# Tuning a helical minibinder against sigma factor SigS

The target is the RNA polymerase sigma factor SigS from Butyricicoccus, or possibly one domain of it. Its binding site is mostly helical, with hydrophobic side chains bordered by charged ones and a short loop.

Target sequence: MIDKMANGTEQMNWNIGKNDENDVLRAAQQGDSEALECLLRDYGRMVRAQAHMFTLRGADVEDMIQEGLLALFFAIESFSPQKGVPFPAYARLCVERRLRSFMRSNAARKHEPLSQAVSLDKPPFEDLKSYPSVSCISDPEAFIIGREEHKETLERLFDLLSHFEAQVLQLYLYGLSYDEIACKIGKSRKSVANAMQRVHQKAERL

Starting minibinder, 80 residues: SLRRILDYLEEKAGDDERLKRILERIKEAIERGDNIPELFKLIKQFIRPLRRKSGSSSERLTIEGVIIFYQIRRVLKERQ

Folding the sequences together gives this model.
Amino acid sequence: MIDKMANGTEQMNWNIGKNDENDVLRAAQQGDSEALECLLRDYGRMVRAQAHMFTLRGADVEDMIQEGLLALFFAIESFSPQKGVPFPAYARLCVERRLRSFMRSNAARKHEPLSQAVSLDKPPFEDLKSYPSVSCISDPEAFIIGREEHKETLERLFDLLSHFEAQVLQLYLYGLSYDEIACKIGKSRKSVANAMQRVHQKAERL
Amino acid sequence: SLRRILDYLEEKAGDDERLKRILERIKEAIERGDNIPELFKLIKQFIRPLRRKSGSSSERLTIEGVIIFYQIRRVLKERQ
């Protein structure tokens, strides 16, 4: 909830290695709600980063974050260390697939948000172990840049942006909230919101 | 416990008639126990107005909603 979560530094200082994460995952799978909450909070930036990408295409950010957190929950439940994919990579794939499916359903219905939950008793991610981009997932910057369809569109968009708008959009796509961006850049939240509004307007002309 | 979860939801509903009606539907879904997707949908509907009133911690409220759903689903699975 708080910036203790002081994102980058806690990973380095906490000695919460993969062994600790696997213990947290196992506890969550066995019903420990505190373990589940820990995982949902720890991966919140990843979910926001993916959700924010889709808002450039008109999705409601809160709906996308909600669906992304649901997908993360299912990833936590279905994860198996024996499959050879690290959980961060697995979770990212699960969230991406769910958000893409959700956005596609919304496009087909023209502004009708898909509020139906995925069936919780079905294994919705059974084909993920064969996902070919696992190696790209270990590098978050490469993941954002390496999406071929989005890469070309993003490059065209960035060419239209002012320096300030580009700076704001980069942080937004990294998953920062408007308040976090404002704090990092040293501007008001209103200035950041206005910049994002102009980004959305320019994105619509593409 | 289920009682503690329901007491928490009643506290969050307060005097809001819309939230009270949604909470009644949540209680009915728990009683039936056979439509987990409907339960999740109802919890999302319960949290959405709280997110809009709060304004400041919508992600936190969404996480709480997922936790509540998980806890209720665990109780329902233990009944089988």

All structures and binding effects here come from computation, not experiment. Each mutant is built on and compared with the template, the best design so far.

## Helix 3 and the adjoining loop

The first mutant is K44M/L50A. The binder's K44 rests against target Q66 and forms a salt bridge with target E67, while its L50 makes no lasting contact. The mutant ranks higher and becomes the template. M44 keeps the Q66 contact, and A50 stays off the target. The pose shifts, and the binder's R48 replaces its R51 as the partner of target E62. The bridge to E67 seems dispensable, though neither mutation can be credited alone.

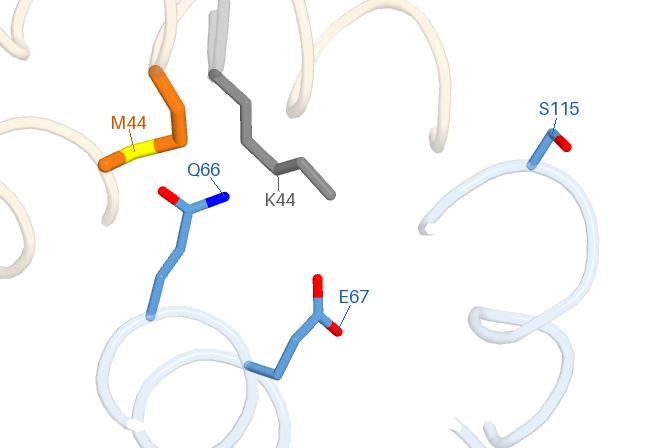
K44M beside target Q66 and E67, with the old side chain gray, the new one orange and target residues blue. Each close-up shows one of several predicted models, with close polar atoms joined by dashes; the text follows the consensus of the predictions, so the two can differ.

In F40I/R48M, the binder's F40 starts against target Q66 and L70, and its R48 pairs with target E62 and hydrogen-bonds to Q66. This pair also ranks higher and is carried forward. I40 retains L70, while M48 only grazes Q66. The binder resettles, adding hydrogen bonds from its S58 and Y70 to the target backbone. Better seating of helix 4 may outweigh the lost salt bridge.

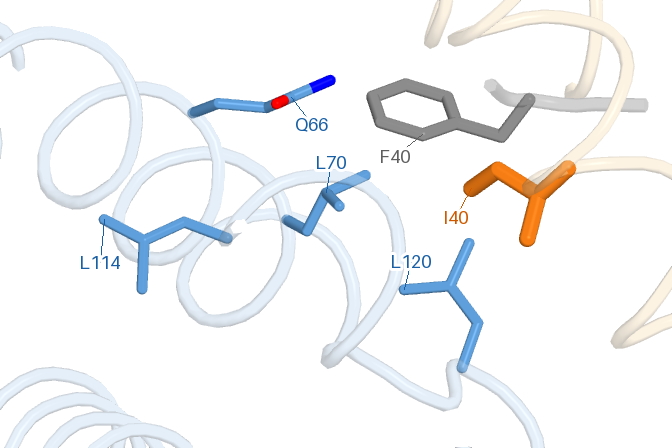
F40I with target Q66, L70, L114 and L120.

## Along helix 4

R60E/K77R changes two binder residues that have no steady hold on the target. The rank is essentially unchanged, so the template stays. E60 forms a salt bridge with target R41, and R77 remains unengaged. An exposed ion pair may gain little because both charges are already well solvated.

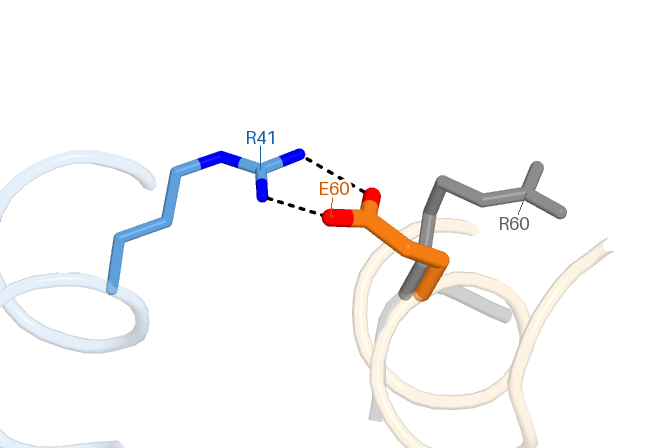
R60E with target R41.

Next comes V66I/Y70L. The binder's V66 touches target L40 and F73. Its Y70 hydrogen-bonds to the backbone of target A28, G31 and D32 and lies against G31, S33, L36 and F73. The mutant ranks lower. I66 adds target L69 and L70, but the leucine at binder position 70 touches only G31. Losing tyrosine's hydroxyl and broad ring is the likely cost.

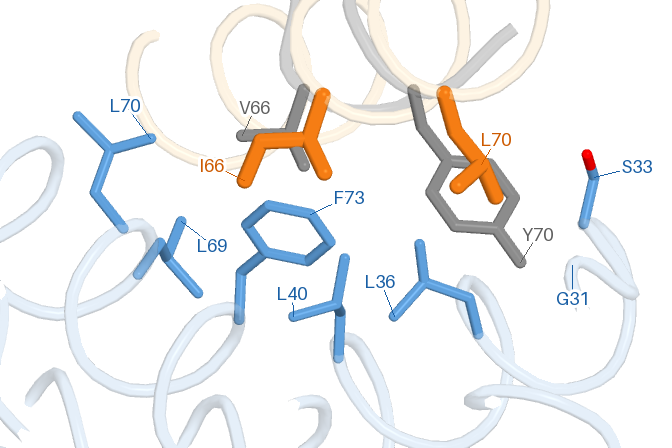
V66I and Y70L with target G31, L36, L40, L69, L70 and F73.

S58T/V66I pairs the same valine mutation with one at binder S58, which touches and hydrogen-bonds to target E62. This combination ranks higher and takes over as template. T58 gives up the hydrogen bonds but packs against target E62 and I65, and I66 again reaches L40, L69, L70 and F73. An extra methyl group at each position probably fills the interface better. The result also points to Y70L as the previous mutant's liability.

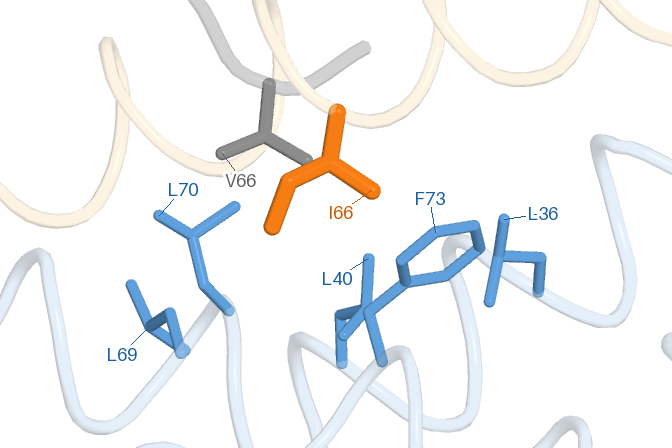
V66I among target L36, L40, L69, L70 and F73.

## Helix 3 and the far end of helix 4

In I40L/K41E, the binder's I40 contacts target L70, and its K41 brushes the target loop at P124 to E126. The mutant ranks level with the template and is set aside. L40 reaches target F74 as well as L70, while E41 has no steady partner. A similar hydrophobe and a peripheral charge reversal both appear tolerated.

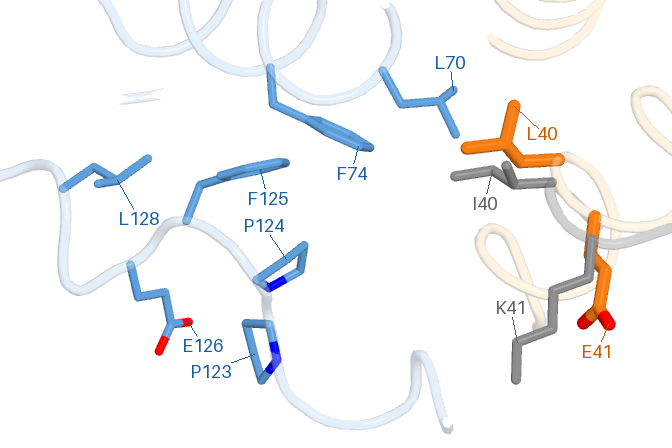
I40L and K41E with target L70, F74 and the loop around F125.

I67K/Y70L alters binder I67, which lies against target L36 and E37, along with Y70 and its backbone hydrogen bonds. The result ranks lower. K67 forms a salt bridge with E37, but the new leucine touches only F73, and binder I66 loses target L40 as the pose moves. One ion pair apparently cannot replace so much packing and hydrogen bonding.

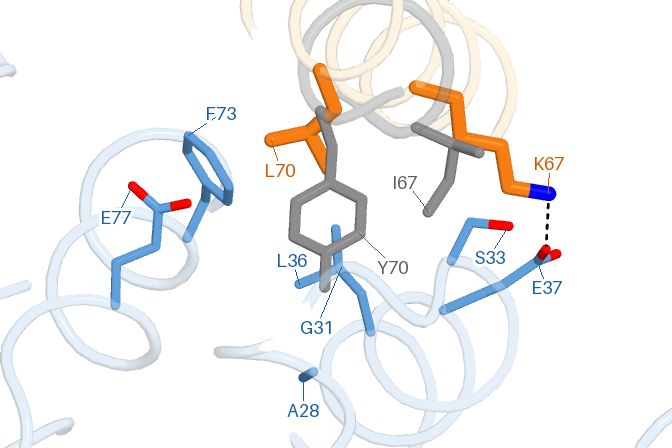
I67K and Y70L with target A28, G31, L36, E37 and F73.

K41E/Y70L combines mutations at the binder's lightly engaged K41 and extensively engaged Y70. It ranks below the template. E41 skims the target around P124, the leucine contacts only L36, and binder E59 and I63 lose contacts in a shifted pose. Since K41E was tolerated alongside I40L, the missing tyrosine is the likelier cause.

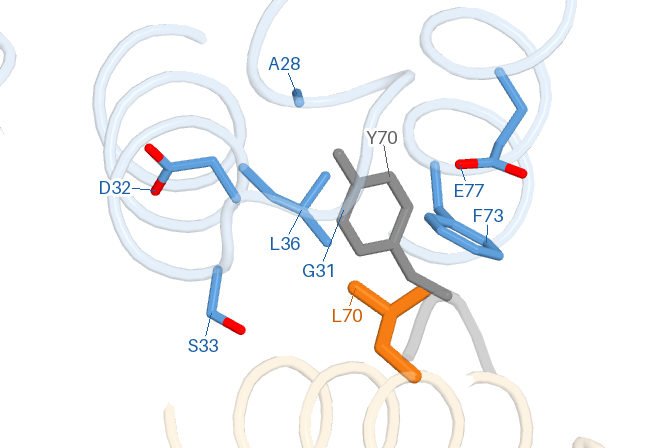
Y70L with target A28, G31, D32, S33, L36 and F73.

P37A/I40L replaces binder P37, which touches target L128, and I40, which touches target L70. The ranking holds about steady, and the template is retained. A37 lets go of L128, while L40 keeps L70 despite a change in pose. The proline's contact seems to contribute little.

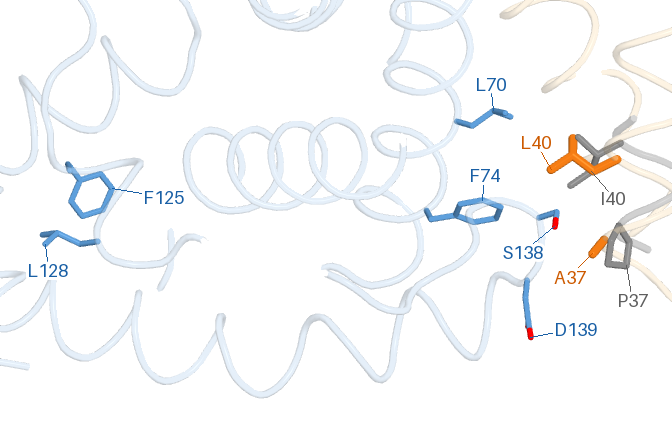
P37A and I40L with target L70, F74, F125 and L128.

## The hydrophobic patch and its rim

I40A/E59P again changes the binder's I40, next to target L70. It also changes E59, which packs against target R48 and L69 and forms a salt bridge with that arginine. This mutant ranks lower. A40 loses L70 and merely brushes target L120, while P59 grazes I65 and L69. Both side chains are probably too short for their former partners, and proline has no charge to offer the arginine.

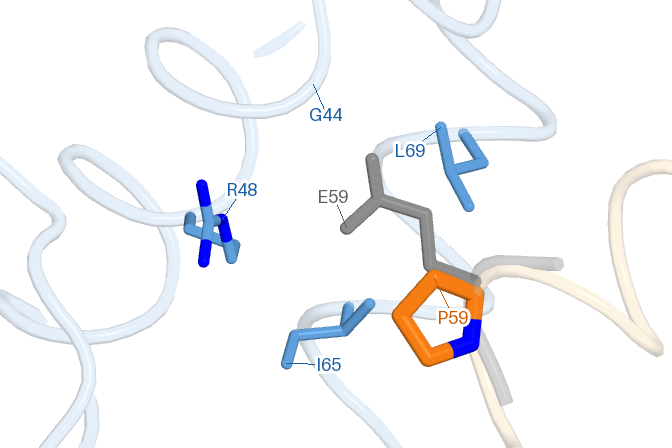
E59P with target G44, R48, I65 and L69.

In E59S/I63L, the binder's E59, partner of target R48, changes together with I63, which sits against target L40, R41 and L69. The mutant ranks far lower. S59 makes only glancing contacts, and L63 keeps just L40. Leucine matches isoleucine in size but branches differently, so poorer fit may compound the loss of the salt bridge.

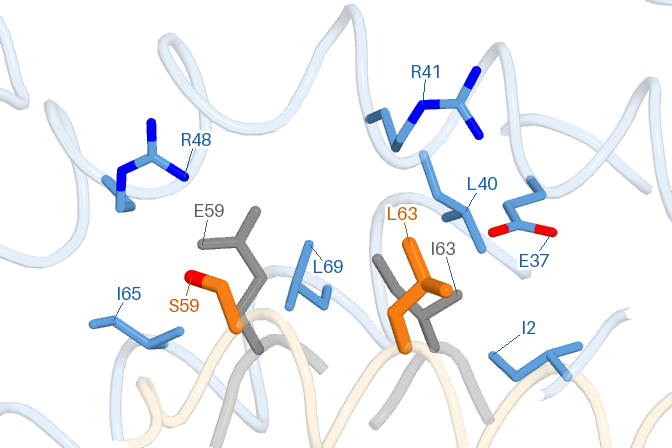
E59S and I63L with target L40, R41, R48, I65 and L69.

I40F/Y70H restores phenylalanine at binder position 40, beside target L70, and replaces the hydrogen-bonding Y70. It ranks lower than the template. F40 adds target F125 in a shifted pose, while H70 keeps L36 and F73 but makes none of the backbone hydrogen bonds. Histidine is aromatic and polar, yet probably too short to span both roles.

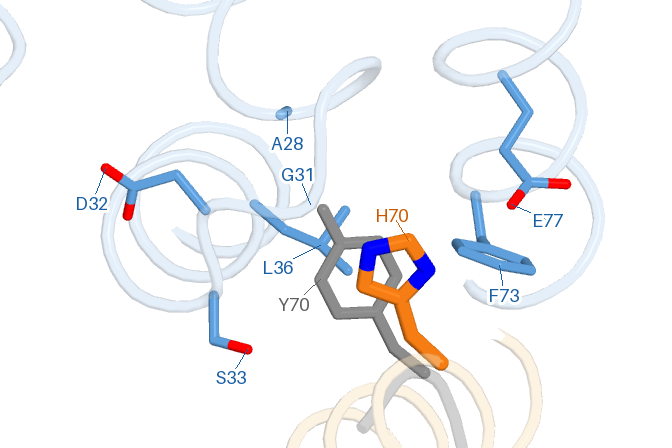
Y70H with target A28, G31, D32, L36 and F73.

M44V/I63E changes binder M44, now resting on target Q66 and L70, and I63, against target L40, R41 and L69. The design ranks much lower. The pose moves, V44 retains only Q66, and E63 touches only L40, forming no salt bridge with R41. An unpaired carboxylate against a hydrophobic surface is probably costly, and the shorter valine may add to the loss.

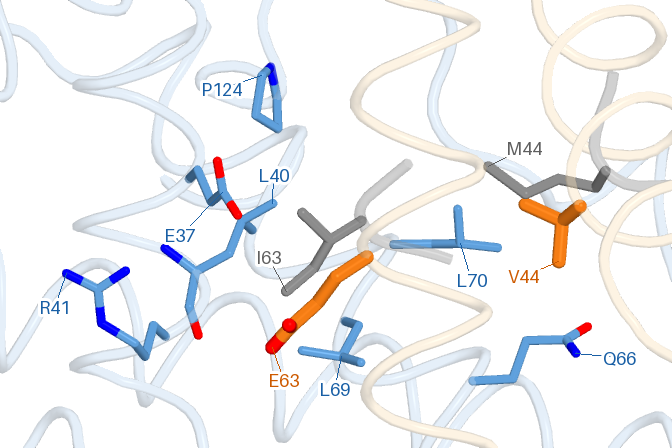
M44V and I63E with target L40, R41, Q66, L69 and L70.

E59K/I63A returns to the binder pair that together contacts target L40, R41, R48 and L69. It ranks far below the template. No reliable pose emerges, so new contacts cannot be assigned. Plausibly, lysine repels target R48 while alanine leaves a gap in the packing.

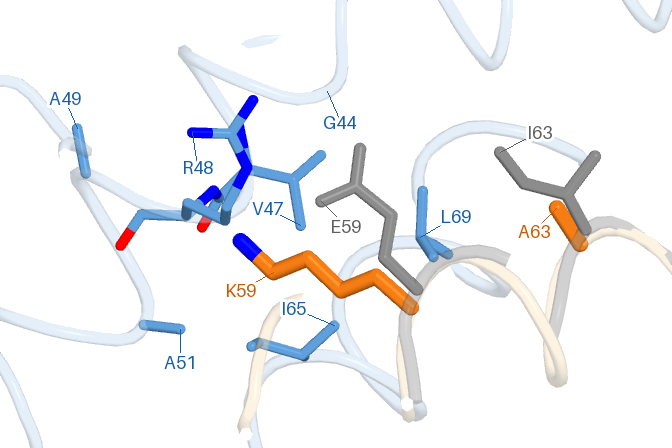
E59K and I63A laid onto the template's pose, with target G44, R48, I65 and L69.

## Around binder position 70

In I68H/Y70F, the binder's I68 only brushes target I2, whereas its Y70 both packs and hydrogen-bonds around target G31. This mutant ranks far lower. H68 has no steady contact, and the pose shifts. F70 keeps most of the ring's packing but, lacking a hydroxyl, makes no backbone hydrogen bonds. That loss probably matters, although the contacts do not explain why the drop exceeds those with Y70L. I68H may contribute, perhaps by disturbing the binder's own fold.

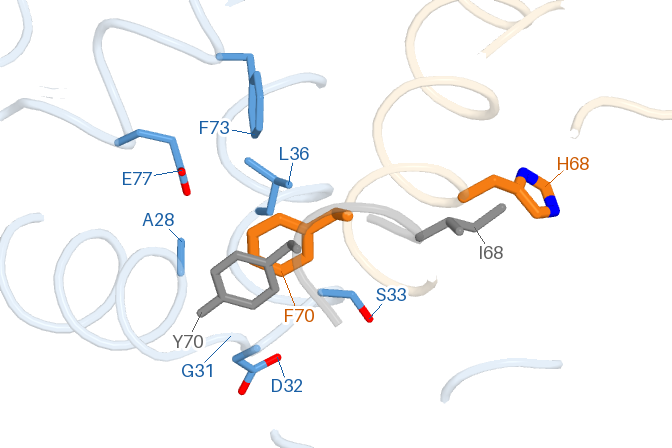
I68H and Y70F with target A28, G31, D32, S33, L36 and F73.

## What the target wants

The best design carries F40I/K44M/R48M/L50A/S58T/V66I. It ranks far higher than the start, and its interface is predicted with confidence.

Final sequence: SLRRILDYLEEKAGDDERLKRILERIKEAIERGDNIPELIKLIMQFIMPARRKSGSSTERLTIEGIIIFYQIRRVLKERQ

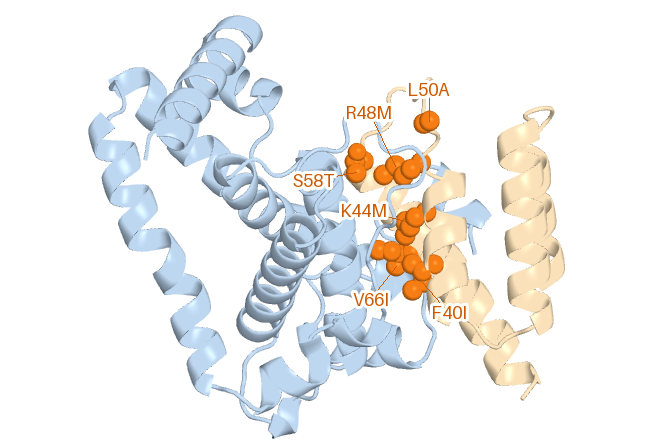
The final complex, with the target pale blue, the binder pale orange and side chains that differ from the start as orange spheres.

The predictions favor an interface carried by helix 4. Isoleucines at binder positions 63, 66 and 67 cover the target's hydrophobic patch of L36, L40, L69, L70 and F73. At one end, binder position 70 favors tyrosine, whose ring packs while its hydroxyl can bond to the backbone around target G31. At the other, position 59 favors glutamate opposite target R48, with threonine beside it at 58. On the binder's helix 3, isoleucine or leucine at 40 and methionine at 44 suit the surface around target Q66 and L70.

The changes to avoid are replacing the binder's Y70, removing or reversing the charge of its E59, and shrinking, reshaping or charging its I63. These were all tested in pairs, so their individual costs are inferred. Extra salt bridges at the rim bring no evident predicted gain, whereas closer hydrophobic packing that preserves these anchors appears the more promising route.